Nanobody designs against a YwbE family protein

The target was a YwbE family protein, or possibly one domain of it.

Target sequence: MDKRSDTRANGTRRDAIRPGCIVDIVLKEDQRSGKVTRGIVQDLLTNSATHPHGIKVRLRDGRVGRVACVIGTEESSGTGH

Starting nanobody, numbered sequentially along the chain: QVQLVESGGGVVQPGRSLRLSCAASGSISSIHNMGWYRQAPGKQRELVASIVVSGGRTNYADSVKGRFTISRDNSKNTMYLQMNSLKPEDTAVYYCYADVFLYRNGKPVGAREYWGQGTQVTVSS

A model of the two together, with the target as the first chain:
Amino acid sequence: MDKRSDTRANGTRRDAIRPGCIVDIVLKEDQRSGKVTRGIVQDLLTNSATHPHGIKVRLRDGRVGRVACVIGTEESSGTGH
Amino acid sequence: QVQLVESGGGVVQPGRSLRLSCAASGSISSIHNMGWYRQAPGKQRELVASIVVSGGRTNYADSVKGRFTISRDNSKNTMYLQMNSLKPEDTAVYYCYADVFLYRNGKPVGAREYWGQGTQVTVSS
């Protein structure tokens, strides 16, 4: 087991996820394999404070899935804002 | 720093094609994905197509599937959007974008987005 998995926040709490942060998500088509896709959060789609299978998000590349881990949360200044 | 330069926009009749280009320069080794958004007057900017640099996975808005194709030429650090069967509803300013991961001590810690200036596409008879 990778020691880094012991320190990563899981994706079940909405308050741990912000637009602009890096996450690993599980796409609908990858639910059986559990393969993750890394990307940058555009929108949070789950409204509840928690979800047992992970908060659903839309990435900036348009893909949608449930957050497995939160990878990086440092703020960035996007040139498009 | 990443700079993005778009080209290929113009005015065309319905049913015709255009090919947009986006050349990336600067610190391009950290680009995670690139793509196109578009914004029509009075509407919010919407995703058109994206491509992940590693592995080349693509994604398309439903409104353009089967008509638009995104691709990338690794040797030139250039991304393309082939737009076939254009409709008046495709009229918009098209923006190239790139998402760049920021690293500290080999770990991804955040992200930054970069945008081009936009290129106008007008589909009108």

Every structure and every effect on binding described here is a computational prediction, not a measurement.

With H32Y, N59H and G110Y in place in the nanobody, predicted binding fell. Y32 in CDR1 preserved the histidine's hydrogen bond to the backbone of target R38. In CDR2, H59 lay against target G62 and R63 but lacked the asparagine's hydrogen bond to the backbone of target D61. Y110 in CDR3 reached target E74 and S76, where glycine had made little contact. The lost bond may have outweighed the added surface, though the substitutions were not tested separately. The starting design remained the parent.

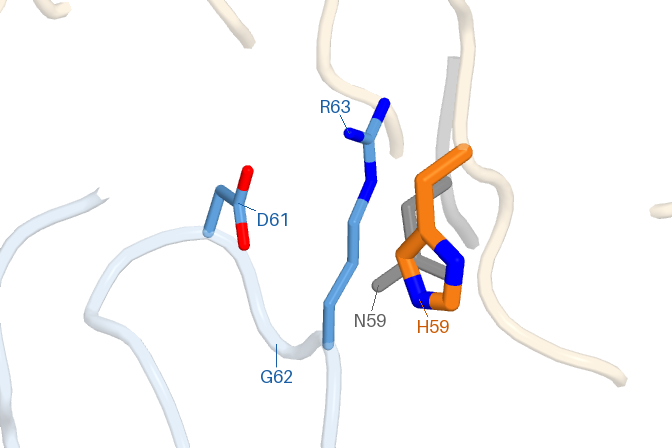
N59H beside target D61, G62 and R63, with the old side chain gray, the new one orange and the target's residues blue. Here and below, any dashes link polar atoms that lie close in one sampled model; the text follows the consensus of the predictions, so the two can differ.

P108V rendered the binder far less potent in the model. This CDR3 proline had rested on target I71, and valine touched target I22 and R38 as well. However, the nanobody moved on the target, losing the salt bridge from its R104 to target E74 and the backbone hydrogen bonds from its V109 to target T73 and E74. Proline restricts the backbone, so it probably held the loop in a shape suited to those polar contacts.

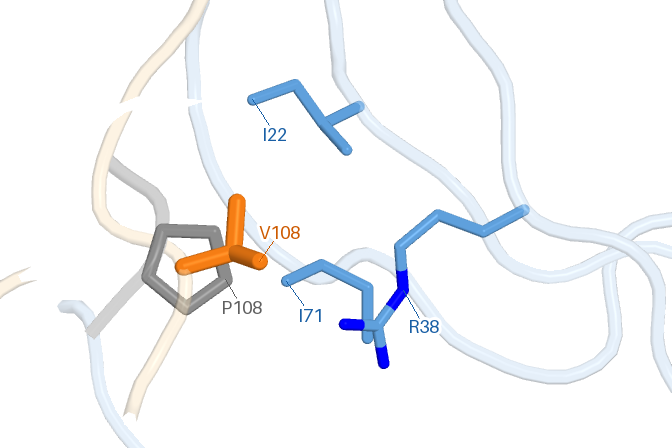
P108V with target I22, R38 and I71.

The combination of N59Y, R104L and A111I was predicted to weaken binding severely. Y59 traded its hydrogen bond for contact with target R58, D61 and G62. L104 could not form a salt bridge and had no stable partner, while I111 extended the alanine's contact with target I40 to G20 and I22. Binder L47, S50 and R57 gained contacts, but CDR3 lost those from F101 to target R38, P108 to target I71 and V109 to target E74. A loosened CDR3 was a plausible cause.

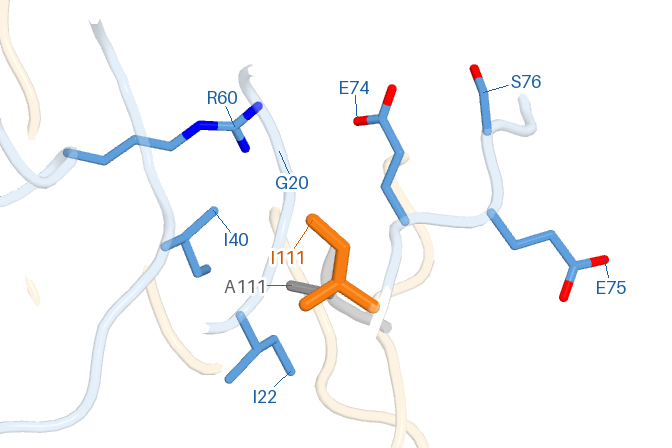
A111I among target G20, I22, I40, R60, E74, E75 and S76.

With N33L in CDR1, predicted binding rose. The asparagine had made no lasting contact with the target, whereas leucine settled against target R60 and D61. Even charged residues offer nonpolar carbon along their side chains, and leucine probably gained by covering it. This design became the parent.

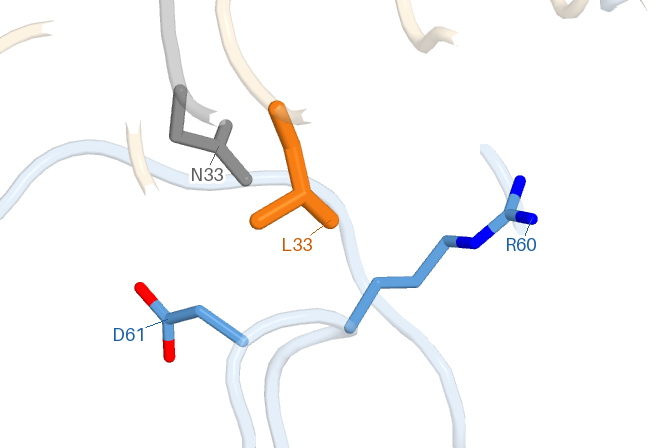
N33L next to target R60 and D61.

Together, L33M, S50Y and Y97W made the binder much less potent in the prediction. In the parent, L33 lay against target R60 and D61, S50 in CDR2 grazed the same pair, and Y97 in CDR3 just reached R60. The variant could not be placed reliably on the target, so its contacts were unknown. Longer or bulkier side chains converging on one patch may have crowded it.

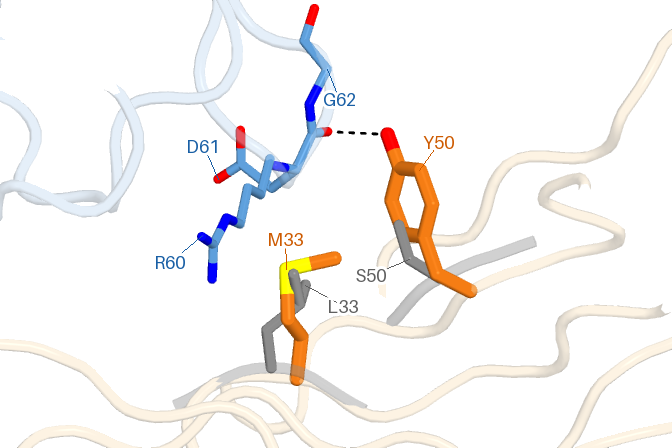
S50Y and L33M near target R60, D61 and G62.

A111G was predicted to weaken binding sharply. The alanine's methyl group had sat against target I40, and without it no dependable complex emerged. Glycine both removes that nonpolar contact and frees the backbone, and either change could have unsettled CDR3.

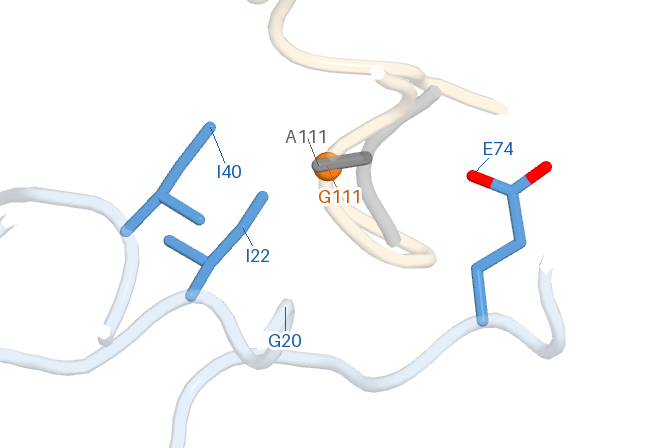
A111G with target G20, I22, I40 and E74.

With V52A, R104N and R112Y in place, computed binding dropped steeply. Shortening V52 in CDR2 removed its contact with target D61, and the neutral N104 gave up the salt bridge to target E74. Y112, like the arginine before it, only skimmed the target's C-terminal stretch. The binder repositioned, with P108 meeting target R38 and A111 meeting target E74, while its D99 lost close packing with target R60 and came near the similarly negative E74. The backbone bonds from binder V109 also disappeared, again coinciding with the loss of the R104 salt bridge.

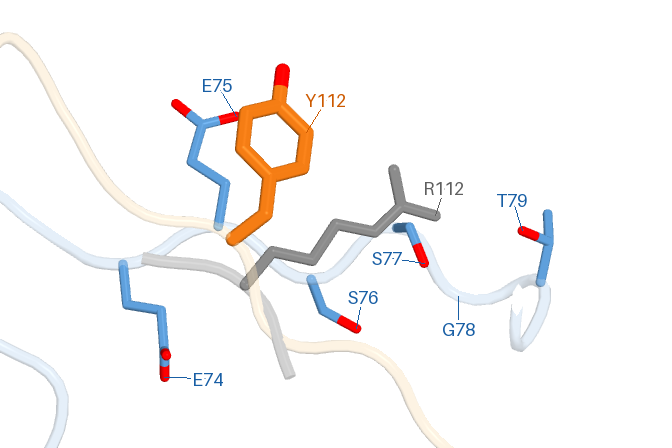
R112Y alongside target residues E74 through T79.

V109N left the binder far less potent, as modelled. The valine had leaned on target E74 while its backbone paired with target T73 and E74. Asparagine held none of these contacts, and the salt bridge from binder R104 went too. Backbone bonds can evidently depend on the side chain, perhaps here because the branched valine favors an extended conformation.

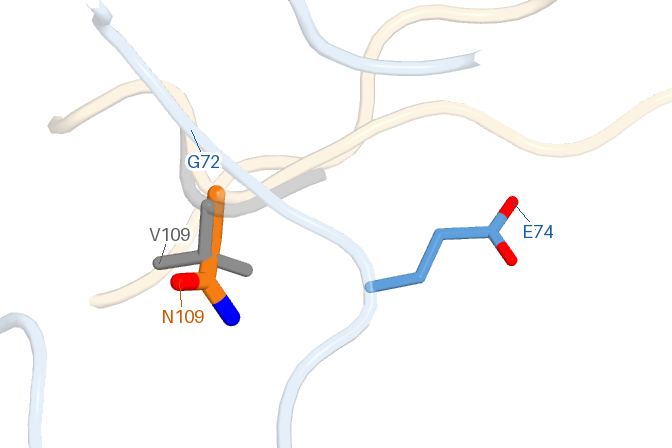
V109N near target G72 and E74.

The CDR3 substitutions R104K, A111P and R112G were predicted to reduce binding greatly. They replaced the salt bridge partner of target E74, the methyl group on target I40 and a residue at the edge of the interface, and no trustworthy binding arrangement was found. Lysine retained the positive charge, but with proline and glycine altering the nearby backbone, this design could not show whether it can stand in for arginine.

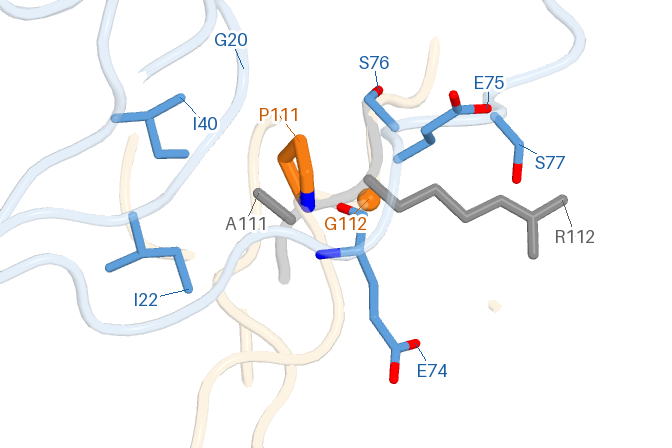
A111P and R112G laid onto the parent's pose, with target G20, I22, I40 and E74 through S77.

With F101L, R104S and P108R in CDR3, predicted binding fell a long way. In the parent, F101 covered target I22, R38 and I40, R104 paired with target E74, and P108 met target I71. The variant's position on the target was unresolved. P108V alone had already been costly, so losing the proline may have sufficed, although the smaller residues at 101 and 104 could have contributed.

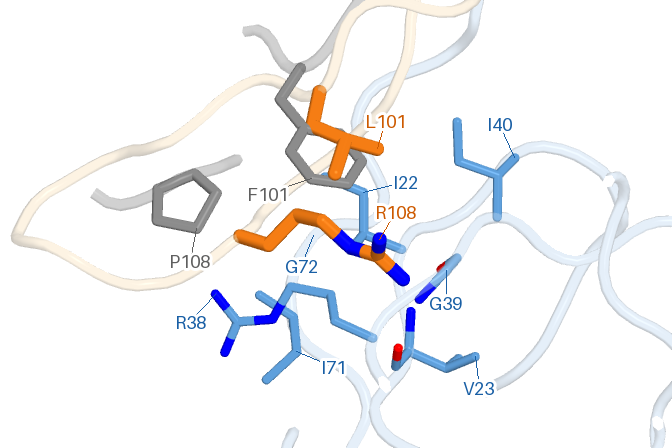
P108R and F101L overlaid on the parent's pose, with target I22, V23, R38, G39, I40, I71 and G72.

L33F rendered the binder much less potent by prediction. Phenylalanine touched target R60 and D61 just as leucine had, and new hydrogen bonds appeared from binder Y97 to target R60 and between the backbones of binder A111 and target E74. These contacts did not explain the loss. The rigid ring may simply have fitted less well than leucine.

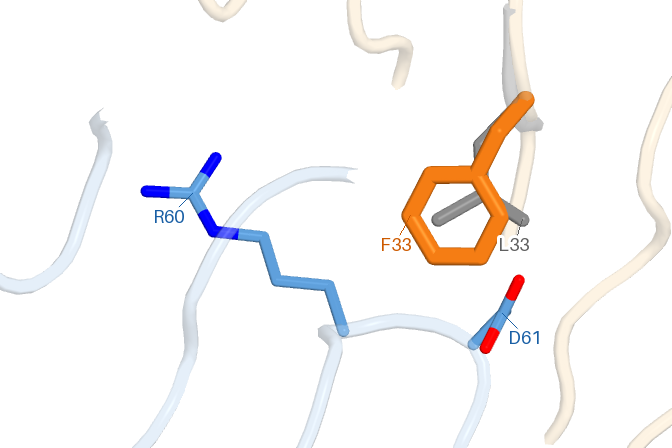
L33F against target R60 and D61.

F101A was computed to weaken binding drastically. Cutting the ring back to a methyl group removed the side chain that had spanned target I22, R38 and I40, and the model no longer gave a credible complex. This suggested that the phenylalanine was a central hydrophobic anchor.

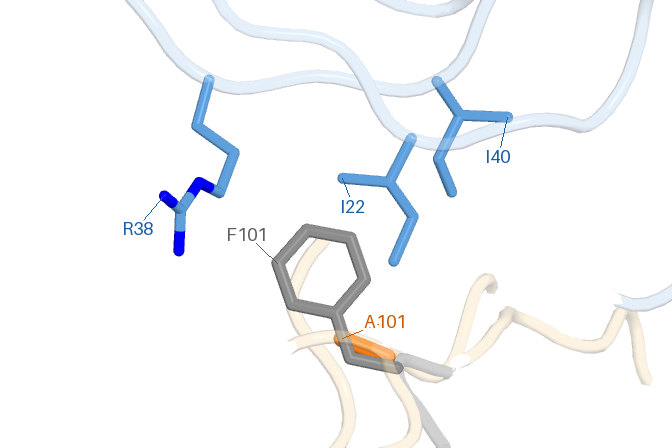
F101A superimposed on the parent's pose, with target I22, R38 and I40.

With F101Y in place, predicted binding declined, though less than with alanine. Tyrosine stayed on target I22 and I40 but no longer lay against target R38. The ring probably preserved much of the anchor, while the added hydroxyl may have been awkward to accommodate on this largely nonpolar patch.

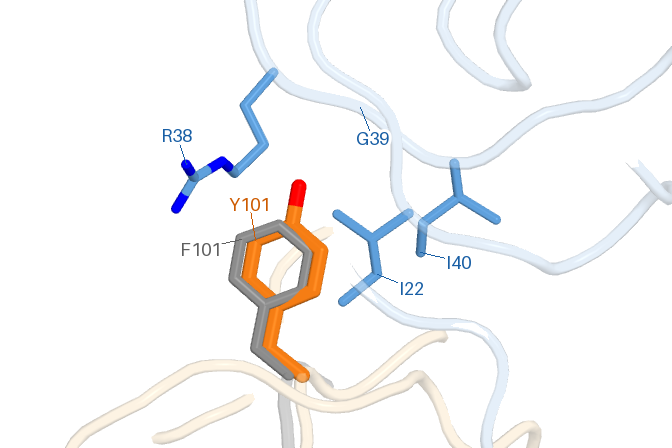
F101Y with target I22, R38, G39 and I40.

R57Y in CDR2 made the binder more potent in the model. The arginine had pressed against target R63, bringing positive charges together. Tyrosine kept that contact and added one with target D61. Relief of repulsion and the broad face of a neutral ring probably both helped. This design became the parent, now carrying N33L and R57Y.

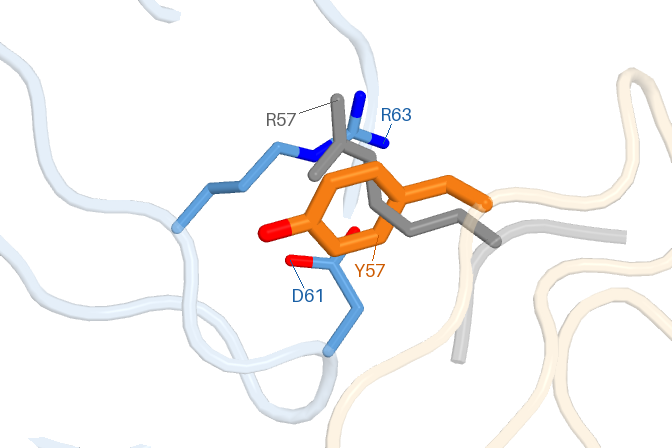
R57Y beside target D61 and R63.

Y97W, D99Y and V109R, all in CDR3, were predicted to weaken binding heavily. The parent's Y97 was only a marginal neighbor of target R60, but D99 formed a salt bridge with it and touched target I40, and V109 paired with the backbone of target T73 and E74. No reliable placement was obtained for the variant. Losing either the acid or the valine could have been responsible, and the tryptophan's share was unknown.

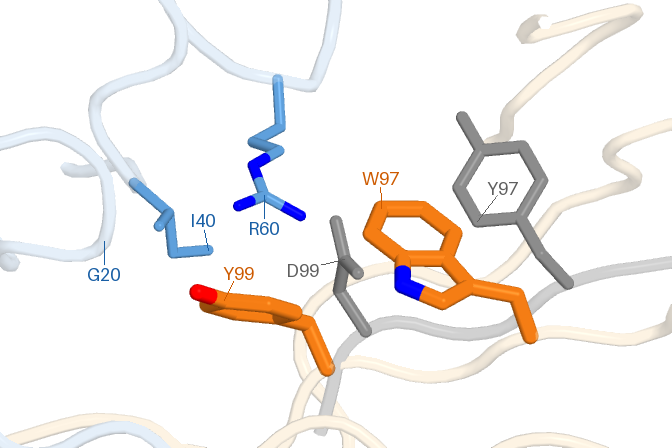
D99Y and Y97W near target G20, I40 and R60.

With V52T in place, predicted binding stayed about level. Threonine has nearly the shape of valine and made the same contact with target D61, so shape seemed to matter more here than polarity. The parent kept its valine.

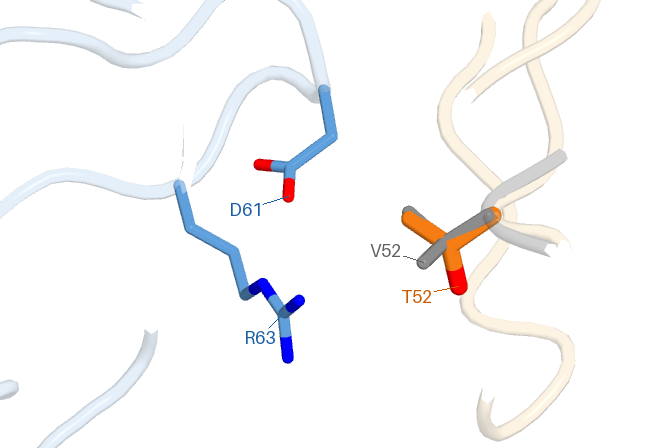
V52T with target D61 and R63.

G110S left the binder neither clearly more nor less potent in the prediction. Glycine had brushed target I22, G72 and E74, and serine made firmer contact with E74. The position apparently had room for a small side chain without gaining much from it, and the parent was unchanged.

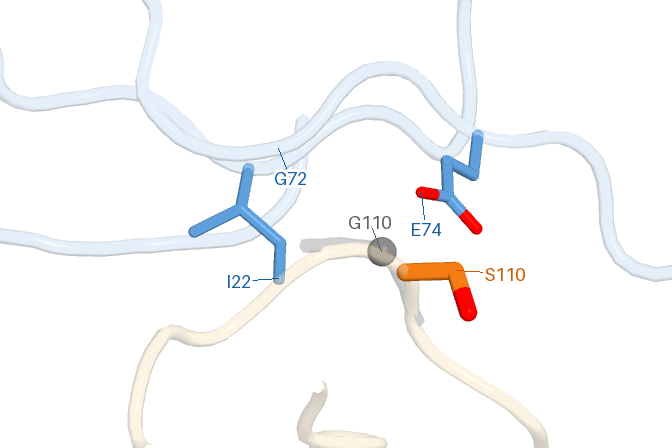
G110S near target I22, G72 and E74.

L102Y in CDR3 was predicted to leave binding essentially unchanged. Leucine had no consistent partner, and tyrosine reached target S76, but binder P108 lost its contact with target I71. The gain and loss may have cancelled, and the substitution was not kept.

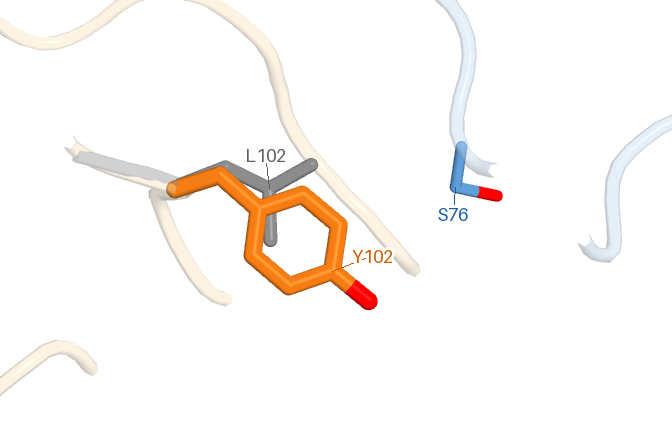
L102Y next to target S76.

With G110S, A111V and E113R together in CDR3, predicted binding rose. S110 lay against target E74 and S76. V111 covered target I22 as well as I40 and formed a hydrogen bond through its backbone to target S76. R113, in contrast, replaced the glutamate's salt bridge to target R60 with a positive charge near that arginine. Binder D99 also lost close packing with R60, though their salt bridge survived. Since G110S alone had made little difference, fuller hydrophobic contact by V111 was a plausible source of the gain, but no design isolated it or E113R. All three were retained.

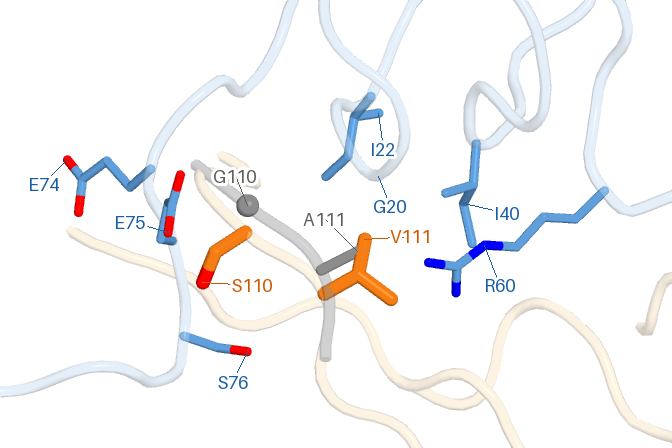
A111V and G110S among target G20, I22, I40, R60, E74, E75 and S76.

That design was the best overall. It carried N33L, R57Y, G110S, A111V and E113R, had a confidently modelled interface, and was predicted to bind far better than the starting nanobody.

Final sequence: QVQLVESGGGVVQPGRSLRLSCAASGSISSIHLMGWYRQAPGKQRELVASIVVSGGYTNYADSVKGRFTISRDNSKNTMYLQMNSLKPEDTAVYYCYADVFLYRNGKPVSVRRYWGQGTQVTVSS

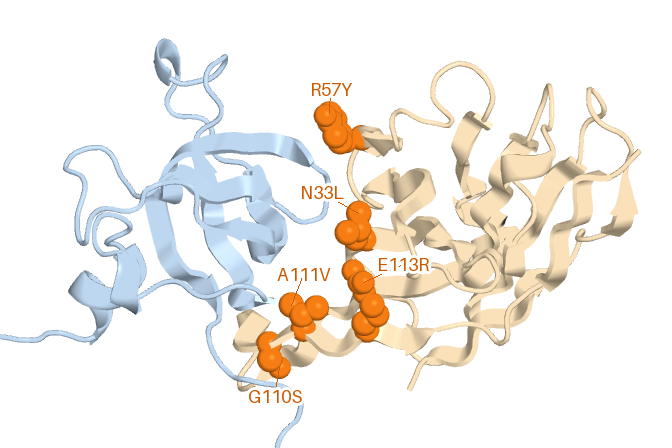
The final complex, with the target pale blue, the binder pale orange and side chains that differ from the start as orange spheres.

On the target's strand surface around I22, R38 and I40, the predictions favor nonpolar cover from CDR3, with phenylalanine at binder position 101 and a compact side chain, alanine or valine, at 111. Along target I71 to S76 they favor proline at binder 108, valine at 109 for backbone pairing, glycine or serine at 110, and arginine at 104 facing target E74. Around target R60, D61 and R63 they favor aspartate at binder 99 for the salt bridge, leucine at 33, valine or threonine at 52 and tyrosine at 57. Asparagine at 59 is worth keeping, although it was only replaced in combinations.

The predictions argue against shrinking binder residues 101 or 111, replacing P108 or V109, putting phenylalanine at 33, or facing target R63 with a positive charge. They leave open whether the binder's R113 near target R60, or its K107 near target R8, carries a similar cost. Added contacts appeared to be worth little when they came at the expense of the CDR3 hold on target T73 and E74.